Recognition of a leucine-rich repeat protein by a nanobody

The target, two leucine-rich repeats from Gemmata sp. SH-PL17: MCGIYAWWTEPLFASPFLSRLESIDLEGLELNAHDVELLAAHPDLSRLRELVLADNDIRTEGAIALANMPQLRGLESLDVRGNRITDRGARALAQSEYLGQLKELYITKNSIRDRNWAVLESRFGDALH

The starting binder, a nanobody (VHH): EVQLVESGGGQVETGGSLRLSCQASGSTFSDILFAWFRQRPGKEREFVATIDFTGSTTTYGSSVKGRFTISRDNAKSTVYLQMNSLKPEDTAVYYCYALAPKLSSWGQGTQVTVSS

Predicted starting complex, target first:
Amino acid sequence: MCGIYAWWTEPLFASPFLSRLESIDLEGLELNAHDVELLAAHPDLSRLRELVLADNDIRTEGAIALANMPQLRGLESLDVRGNRITDRGARALAQSEYLGQLKELYITKNSIRDRNWAVLESRFGDALH
Amino acid sequence: EVQLVESGGGQVETGGSLRLSCQASGSTFSDILFAWFRQRPGKEREFVATIDFTGSTTTYGSSVKGRFTISRDNAKSTVYLQMNSLKPEDTAVYYCYALAPKLSSWGQGTQVTVSS
């Protein structure tokens, strides 16, 4: 399942061009957790400030992959609305060592229960949406 | 800011050809990676083709490879999608996508309808 229908992202996410980008908008492209893993393998996303992955299918595994990306230390806006992320994924994002610069986190339209929404609120405060 | 305007859509019979254009403005064209996506009725948006900023590297979706060709003309700030041997399953709204250093941008789409 992983990667079967999103093979087109491999040449894009491997491109050295990504190191120049401050914003990447990939809303509504049927991306899955494997696509996030391909993005995570890129050696240099230090300029990236905004990442939009709304309305895809990255799920909990994709959220965990995002949470473990040192490349996102400078990220200011992350949009993962509508991705079937569960409580485990929300906890991973809240516990991430790397998402300390977020000013906006959009994570509605997922499968996160009240207890874990509170964990997100505790970590991200006014950045949470 | 990059503005994208698609054109060239329309109706065509099976086996026919169309050429889509995407004109970009508001940024340095040579610094932009372009792609075409399409959305078939009732389906999610899917990848069609991409071309890097030099024009030397292109990639195609498996369903269109060998039939579609992406190209760019930096002097005219325009990206093209030549669509040959069209099939009814190519019926879709086709979107131009630009990935530039400070922002990414989607066009509003152009309808392609391929009749039996």

Residues are numbered sequentially along each chain, not by an antibody scheme. All structures and binding effects described here come from computed models of the complex, not from measurement.

The site on the target combines a hydrophobic surface (Trp8, Pro11 and Leu12 in helix, Phe17 and Leu29 in loops) with a short strand from Ser23 to Asp25, preceded by the charged Arg20 and Glu22. In the starting complex, binder framework residues Phe37, Phe47 and Trp106 together cover target Trp8 and Leu29. The binder's CDR1 and CDR2 loops meet target Pro11, Leu12, Phe17 and Arg20, while CDR3 follows the strand. Each step edits the binder, beginning from the best design so far.

Step 1. The combination p.Asp31Glu/p.Thr59Val/p.Tyr97Met is predicted to leave binding about the same. In CDR1, the longer Glu31 gives up the salt bridge to target Arg20. In CDR2, Val59 rests on target Pro11 as the similarly shaped threonine does, and in CDR3, Met97 loses the tyrosine's hydrogen bond to the backbone of target Asp25. The contacts do not explain why these losses cost so little. The starting design is retained.

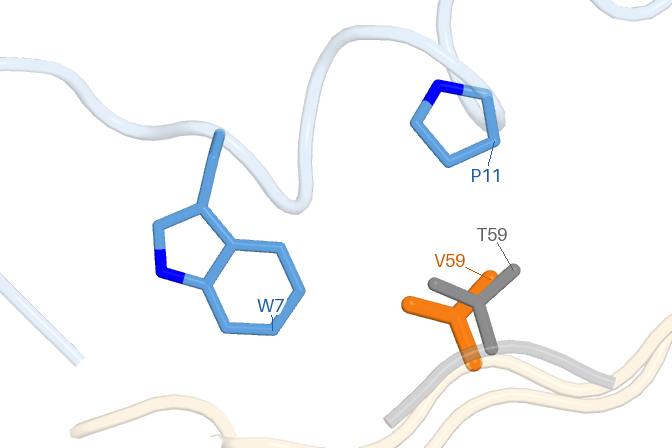
Edit p.Thr59Val beside target Trp7 and Pro11, with the old side chain in gray, the new one in orange and target residues in blue. Only one of the repeated predictions is pictured each time, with dashes for its possible hydrogen bonds; some don't hold up in repeat predictions, and the text doesn't count them.

Step 2. With p.Ser104Lys in CDR3, predicted binding is essentially unchanged. Serine hydrogen-bonds to the backbone of target Asp25, whereas lysine finds no lasting partner. Binder Pro101 also loses its backbone bond to target Glu22, perhaps offset by new contact between binder Asp31 and target Phe17. The edit is not kept.

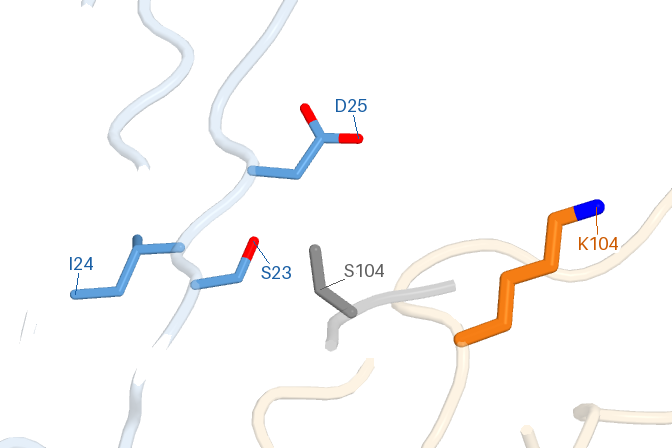
Edit p.Ser104Lys beside target Ser23, Ile24 and Asp25.

Step 3. The CDR3 edit p.Lys102Tyr is predicted to diminish binding. Lys102 lies against target Glu22 and forms a salt bridge with it, which a neutral tyrosine cannot do. Loss of this charge pair is a plausible cause, although the variant cannot be placed reliably on the target. Lysine stays.

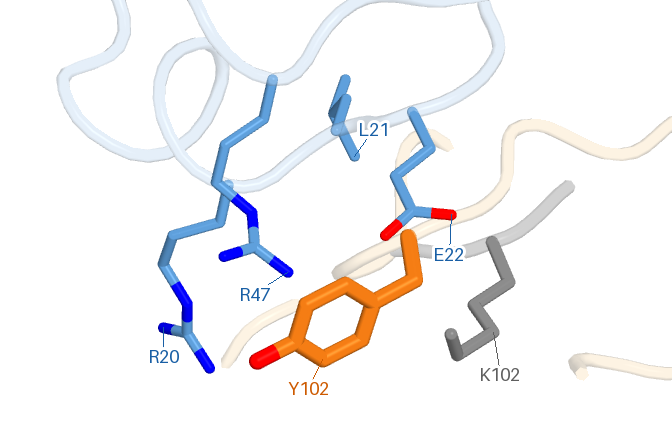
Edit p.Lys102Tyr with target Arg20, Leu21, Glu22 and Arg47.

Step 4. Together, p.Phe53Ala/p.Pro101Arg/p.Ser104Glu are predicted to diminish binding and are dropped. Alanine removes the CDR2 ring that meets target Phe17, and the other edits replace CDR3 residues bonded to the backbone of target Glu22 and Asp25. Losing proline may loosen the loop, and Glu104 may repel target Asp25, but the modelled complex is too uncertain to show either effect.

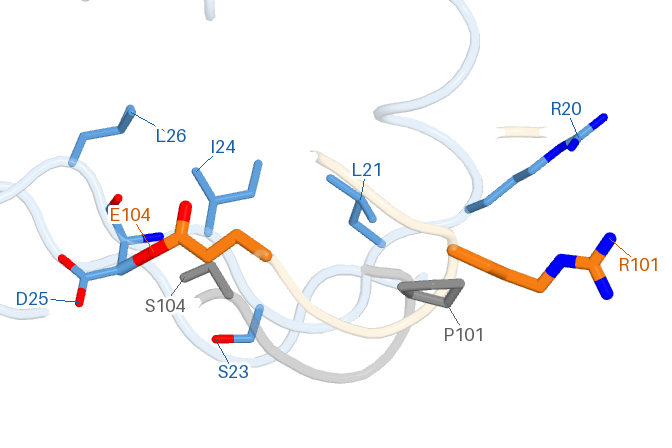
Edits p.Pro101Arg/p.Ser104Glu near target Arg20, Leu21 and Ser23 to Leu26.

Step 5. The set p.Leu33Ile/p.Phe53Leu/p.Ser104Ala is predicted to diminish binding. Beforehand, Leu33 in CDR1 contacts target Leu12 and Phe17, Phe53 also meets target Phe17, and Ser104 bonds to the target strand. The replacements reshape the hydrophobic surface and remove a hydroxyl. No dependable binding geometry emerges and no single edit can be blamed; the starting design stands.

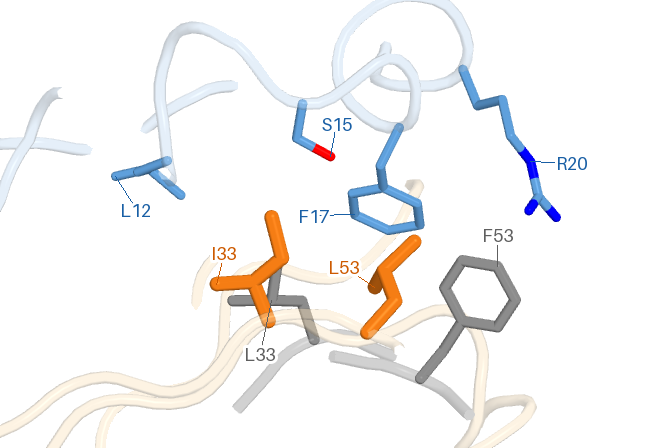
Edits p.Leu33Ile/p.Phe53Leu with target Leu12, Ser15, Phe17 and Arg20.

Step 6. On its own, p.Phe53Val is predicted to boost binding. This CDR2 position leans against target Phe17 both before and after, so the gain does not come from a new partner there. A compact, branched side chain may simply fit beside the target's ring more easily than a second ring does. This variant becomes the best design so far.

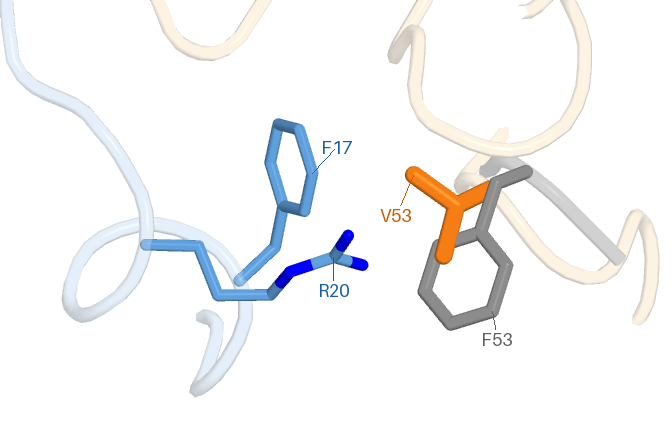
Edit p.Phe53Val beside target Phe17 and Arg20.

Step 7. In CDR3, p.Leu99Asn/p.Ala100Trp/p.Pro101Met is predicted to diminish binding sharply. Leu99 contacts target Leu21, Ala100 grazes target Leu21 and Ser23, and Pro101 pairs with the backbone of target Glu22. The variant has no trustworthy placement. Polarity at a hydrophobic contact, added bulk and lost rigidity could each contribute, and all three edits are discarded.

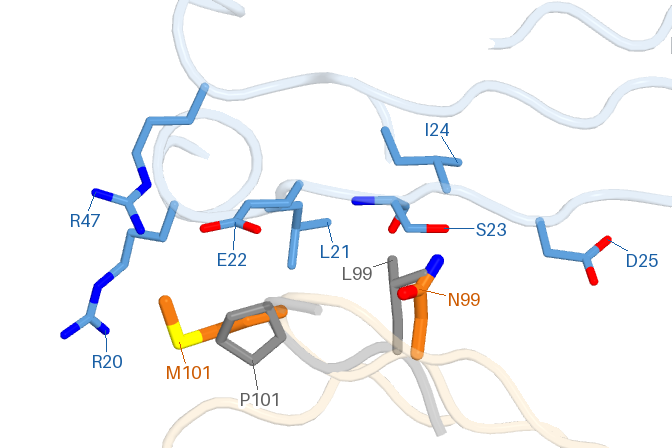
Edits p.Leu99Asn/p.Pro101Met with target Arg20 to Asp25 and Arg47.

Step 8. Combining p.Ala100Arg/p.Leu103Phe/p.Ser104Arg is predicted to diminish binding greatly. In the best design so far, these CDR3 residues only skim the target around Leu21, Ser23 and Asp25. Every replacement is larger, so crowding along the strand is possible, but the model leaves the new contacts unresolved. None is carried forward.

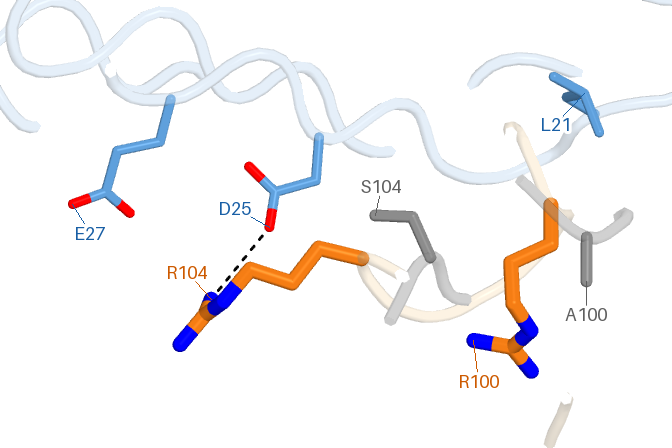
Edits p.Ala100Arg/p.Ser104Arg near target Leu21, Asp25 and Glu27.

Step 9. The single edit p.Ser104Asn is predicted to diminish binding and is set aside. Where serine brushes target Asp25, asparagine hydrogen-bonds to the backbone of target Ser23, Ile24 and Asp25 and lies against Ile24. These richer contacts do not explain the outcome. In general, an interface hydrogen bond replaces one to water and need not bring a net gain.

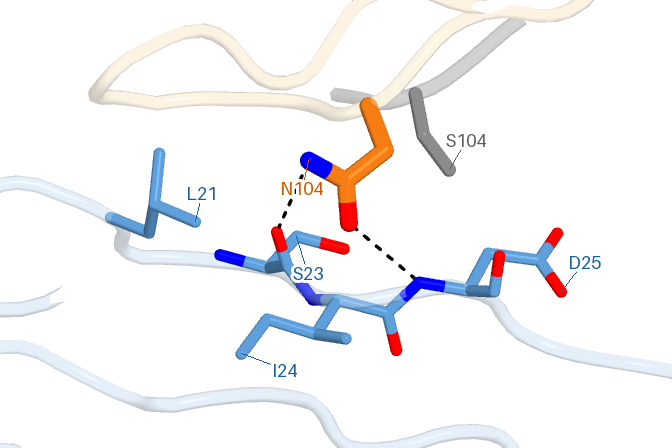
Edit p.Ser104Asn with target Leu21, Ser23, Ile24 and Asp25.

Step 10. The combination p.Leu33Phe/p.Leu99Phe/p.Ser104Asn is predicted to boost binding. Phe33 keeps target Leu12 and Phe17 and adds Pro11, while position 99 exchanges target Leu21 for Leu12 and Leu26. Asn104 bonds to the backbone of target Ser23 and Asp25. Since asparagine alone is unfavorable, the gain appears to require one or both rings, which may cover the area around target Leu12 more fully. All three edits are carried forward.

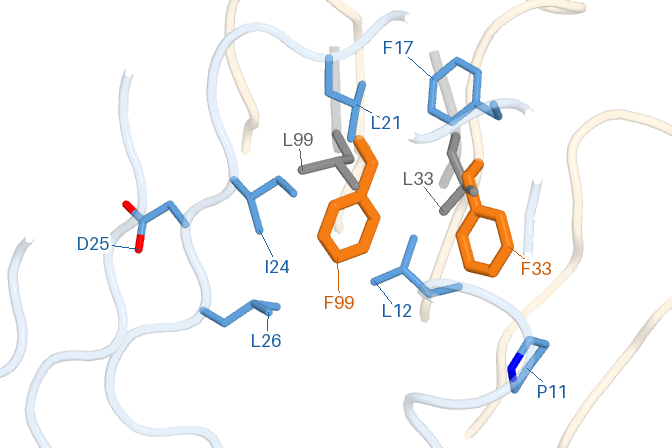
Edits p.Leu33Phe/p.Leu99Phe among target Pro11, Leu12, Phe17, Leu21 and Leu26.

Step 11. In CDR1, p.Ile32Val is predicted to diminish binding. Isoleucine makes glancing contact with target Phe17, and the shorter valine makes none that persists. So small a contact hardly accounts for the result, and an effect on loop shape is possible. The edit is not adopted.

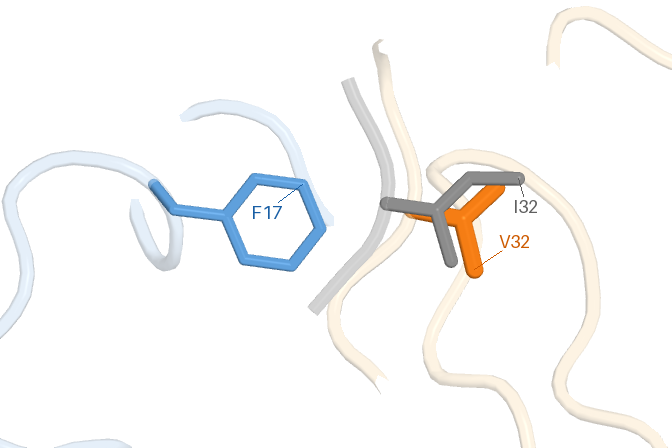
Edit p.Ile32Val beside target Phe17.

Step 12. Taken together, p.Phe33Leu/p.Thr57Ser/p.Phe99Leu are predicted to diminish binding markedly. They remove both rings from target Leu12 and its neighbors and trim a CDR2 residue at the edge of target Pro11. The variant's position on the target is uncertain. The result agrees with a role for the aromatic pair, though Ser57 may contribute, and the step 10 design is retained.

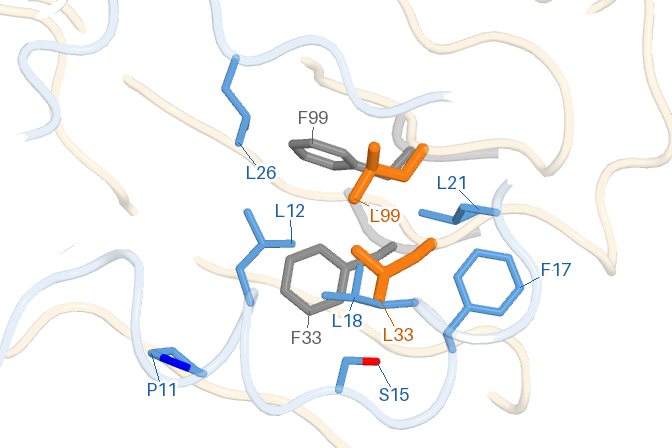
Edits p.Phe33Leu/p.Phe99Leu among target Pro11, Leu12, Phe17, Leu21 and Leu26.

Step 13. The edit p.Leu103Gly is predicted to make little difference to binding. Neither residue holds a consistent target contact from this CDR3 position, which suggests that the leucine side chain adds little to the interface. The best design so far is unchanged.

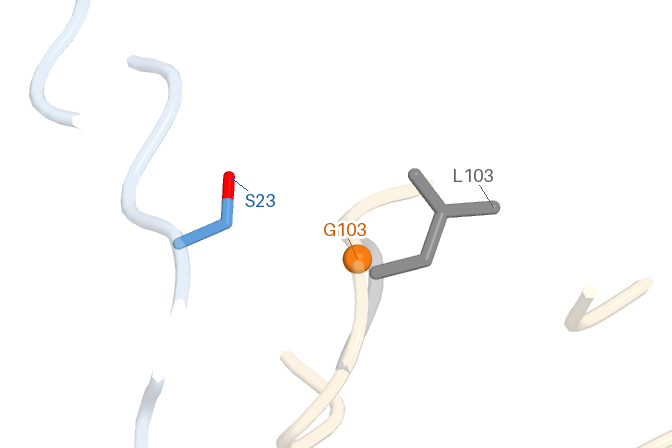
Edit p.Leu103Gly beside target Ser23.

Step 14. The set p.Ile32Met/p.Tyr97Ile/p.Leu103Gly is predicted to boost binding greatly, and all three edits are kept. Met32 has no stable target contact, and Ile97 trades the tyrosine's bond to target Asp25 for a light touch on target Leu29. Gly103, however, now pairs backbone to backbone with target Ser23, while binder Asn104 loses its bond to that residue. Binder Val53, Phe99 and Pro101 gain contact with target Pro16, Ile24 and Phe17, respectively, suggesting that the loops seat more closely. Glycine alone is neutral, so the gain evidently needs at least one of its companions.

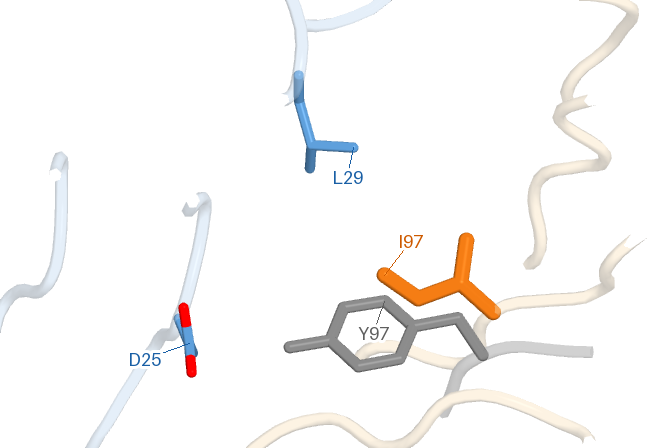
Edit p.Tyr97Ile with target Asp25 and Leu29.

Step 15. Across the three CDRs, p.Asp31Gln/p.Val53Phe/p.Gly103Arg is predicted to diminish binding steeply. Neutral Gln31 loses the salt bridge to target Arg20, Phe53 keeps target Phe17 but not Pro16, and Arg103 loses the backbone bond to target Ser23. Binder Phe33, Thr50 and Pro101 also slip from target Phe17, Trp8 and Arg20, respectively, although Lys102 gains packing with target Glu22. The disturbance appears widespread, and the edits are rejected.

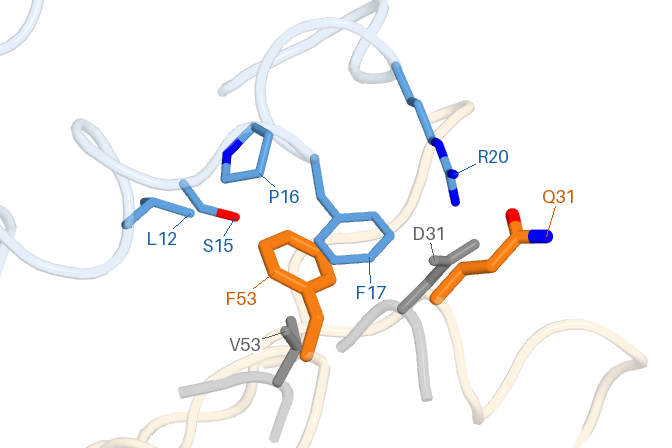
Edits p.Asp31Gln/p.Val53Phe with target Leu12, Ser15, Pro16, Phe17 and Arg20.

Step 16. Introducing p.Phe33Tyr/p.Pro101Thr/p.Asn104Ser is predicted to diminish binding strongly. Tyr33 gains a hydrogen bond to the backbone of target Leu12 but leaves target Pro11. Thr101 keeps the backbone bond to target Glu22 without proline's contacts to target Phe17 and Arg20, and Ser104 engages target Asp25 much as before. Binder Lys102 gains packing with target Glu22, but Val53 parts from target Pro16 and Gly103 from target Ser23. The losses seem to outweigh the new bond, and nothing is kept.

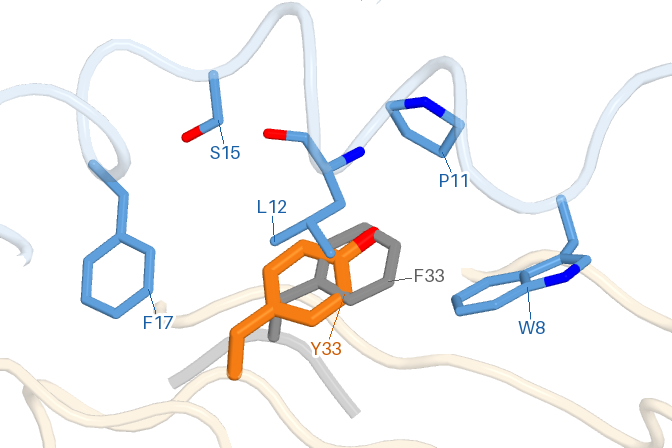
Edit p.Phe33Tyr among target Trp8, Pro11, Leu12, Ser15 and Phe17.

Step 17. The combination p.Thr59Asp/p.Ala100Ser/p.Asn104Pro is predicted to diminish binding severely. The binder docks differently, with Asp59 and Ser100 losing the faint target contacts of their predecessors and Pro104 lying on target Trp8 and Leu29 instead of Asp25. Proline cannot donate a hydrogen bond and restricts the backbone, so it may unseat CDR3, though its effect is not isolated. The edits are discarded.

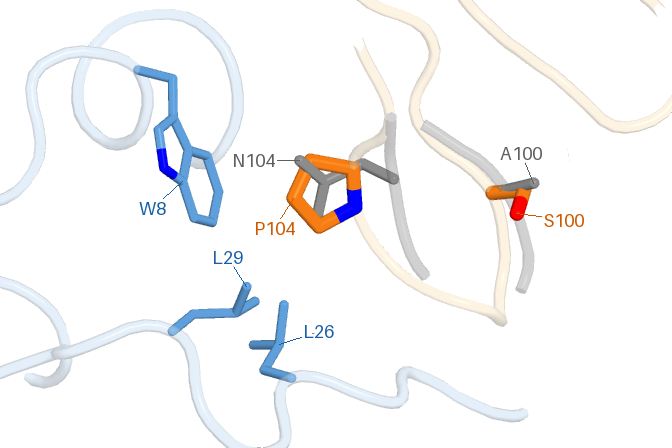
Edits p.Ala100Ser/p.Asn104Pro with target Trp8, Leu26 and Leu29, the old binder superimposed on the new pose.

Step 18. Jointly, p.Phe33Val/p.Thr57Met/p.Phe99Ser are predicted to diminish binding sharply and are not retained. The two binder rings span target Trp8, Pro11, Leu12, Phe17, Ile24 and Leu26, and Thr57 sits against target Pro11. Small valine and polar serine probably leave that surface poorly covered, while methionine may fit badly. The model offers no credible arrangement in which to check this.

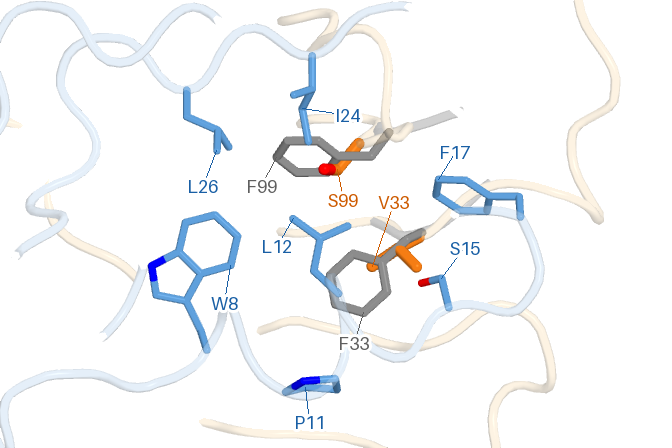
Edits p.Phe33Val/p.Phe99Ser with target Trp8, Pro11, Leu12, Phe17, Ile24 and Leu26, the variant superimposed on the earlier design's pose.

The best design overall comes from step 14 and carries p.Ile32Met/p.Leu33Phe/p.Phe53Val/p.Tyr97Ile/p.Leu99Phe/p.Leu103Gly/p.Ser104Asn. Its interface is modelled with confidence, and it is predicted to bind far better than the starting nanobody.

Its sequence: EVQLVESGGGQVETGGSLRLSCQASGSTFSDMFFAWFRQRPGKEREFVATIDVTGSTTTYGSSVKGRFTISRDNAKSTVYLQMNSLKPEDTAVYYCIAFAPKGNSWGQGTQVTVSS

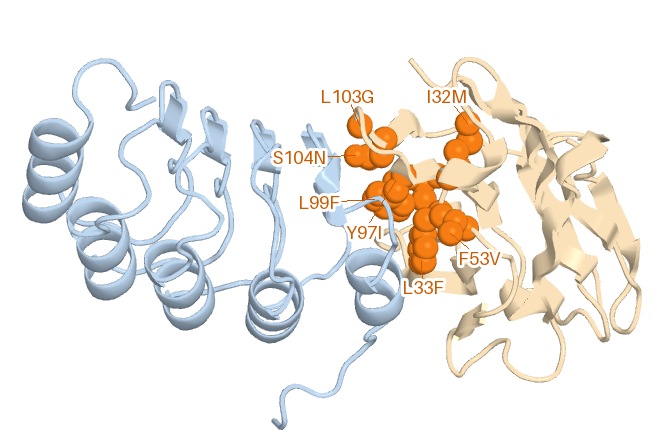
The whole final complex, with the target in pale blue, the binder in pale orange and side chains that differ from the start as orange spheres.

Against this target, the predictions favor broad hydrophobic coverage next to close backbone pairing. Binder Phe33 and Phe99 cover the surface around target Leu12, compact Val53 meets target Pro16 and Phe17, and Thr50 and Thr57 rest on target Trp8 and Pro11. Framework Phe37, Phe47 and Trp106 extend the coverage over target Trp8 and Leu29, though no step tests them.

Along the target stretch from Glu22 to Asp25, the favored CDR3 has Pro101, Gly103 and Asn104, each hydrogen-bonded to the target backbone. These preferences depend on context: Gly103 features in a gain only alongside Met32 and Ile97, and Asn104 only alongside the two phenylalanines. Binder Asp31 and Lys102 supply charges complementary to target Arg20 and Glu22.

The predictions disfavor phenylalanine at binder position 53, valine at 32 and tyrosine in place of Lys102. Less directly, because the edits come in groups, they also disfavor small or polar side chains at 33 and 99, loss of Pro101, added bulk at 100 and 103, and proline at 104. Extra hydrogen bonds alone are no assurance of better predicted binding.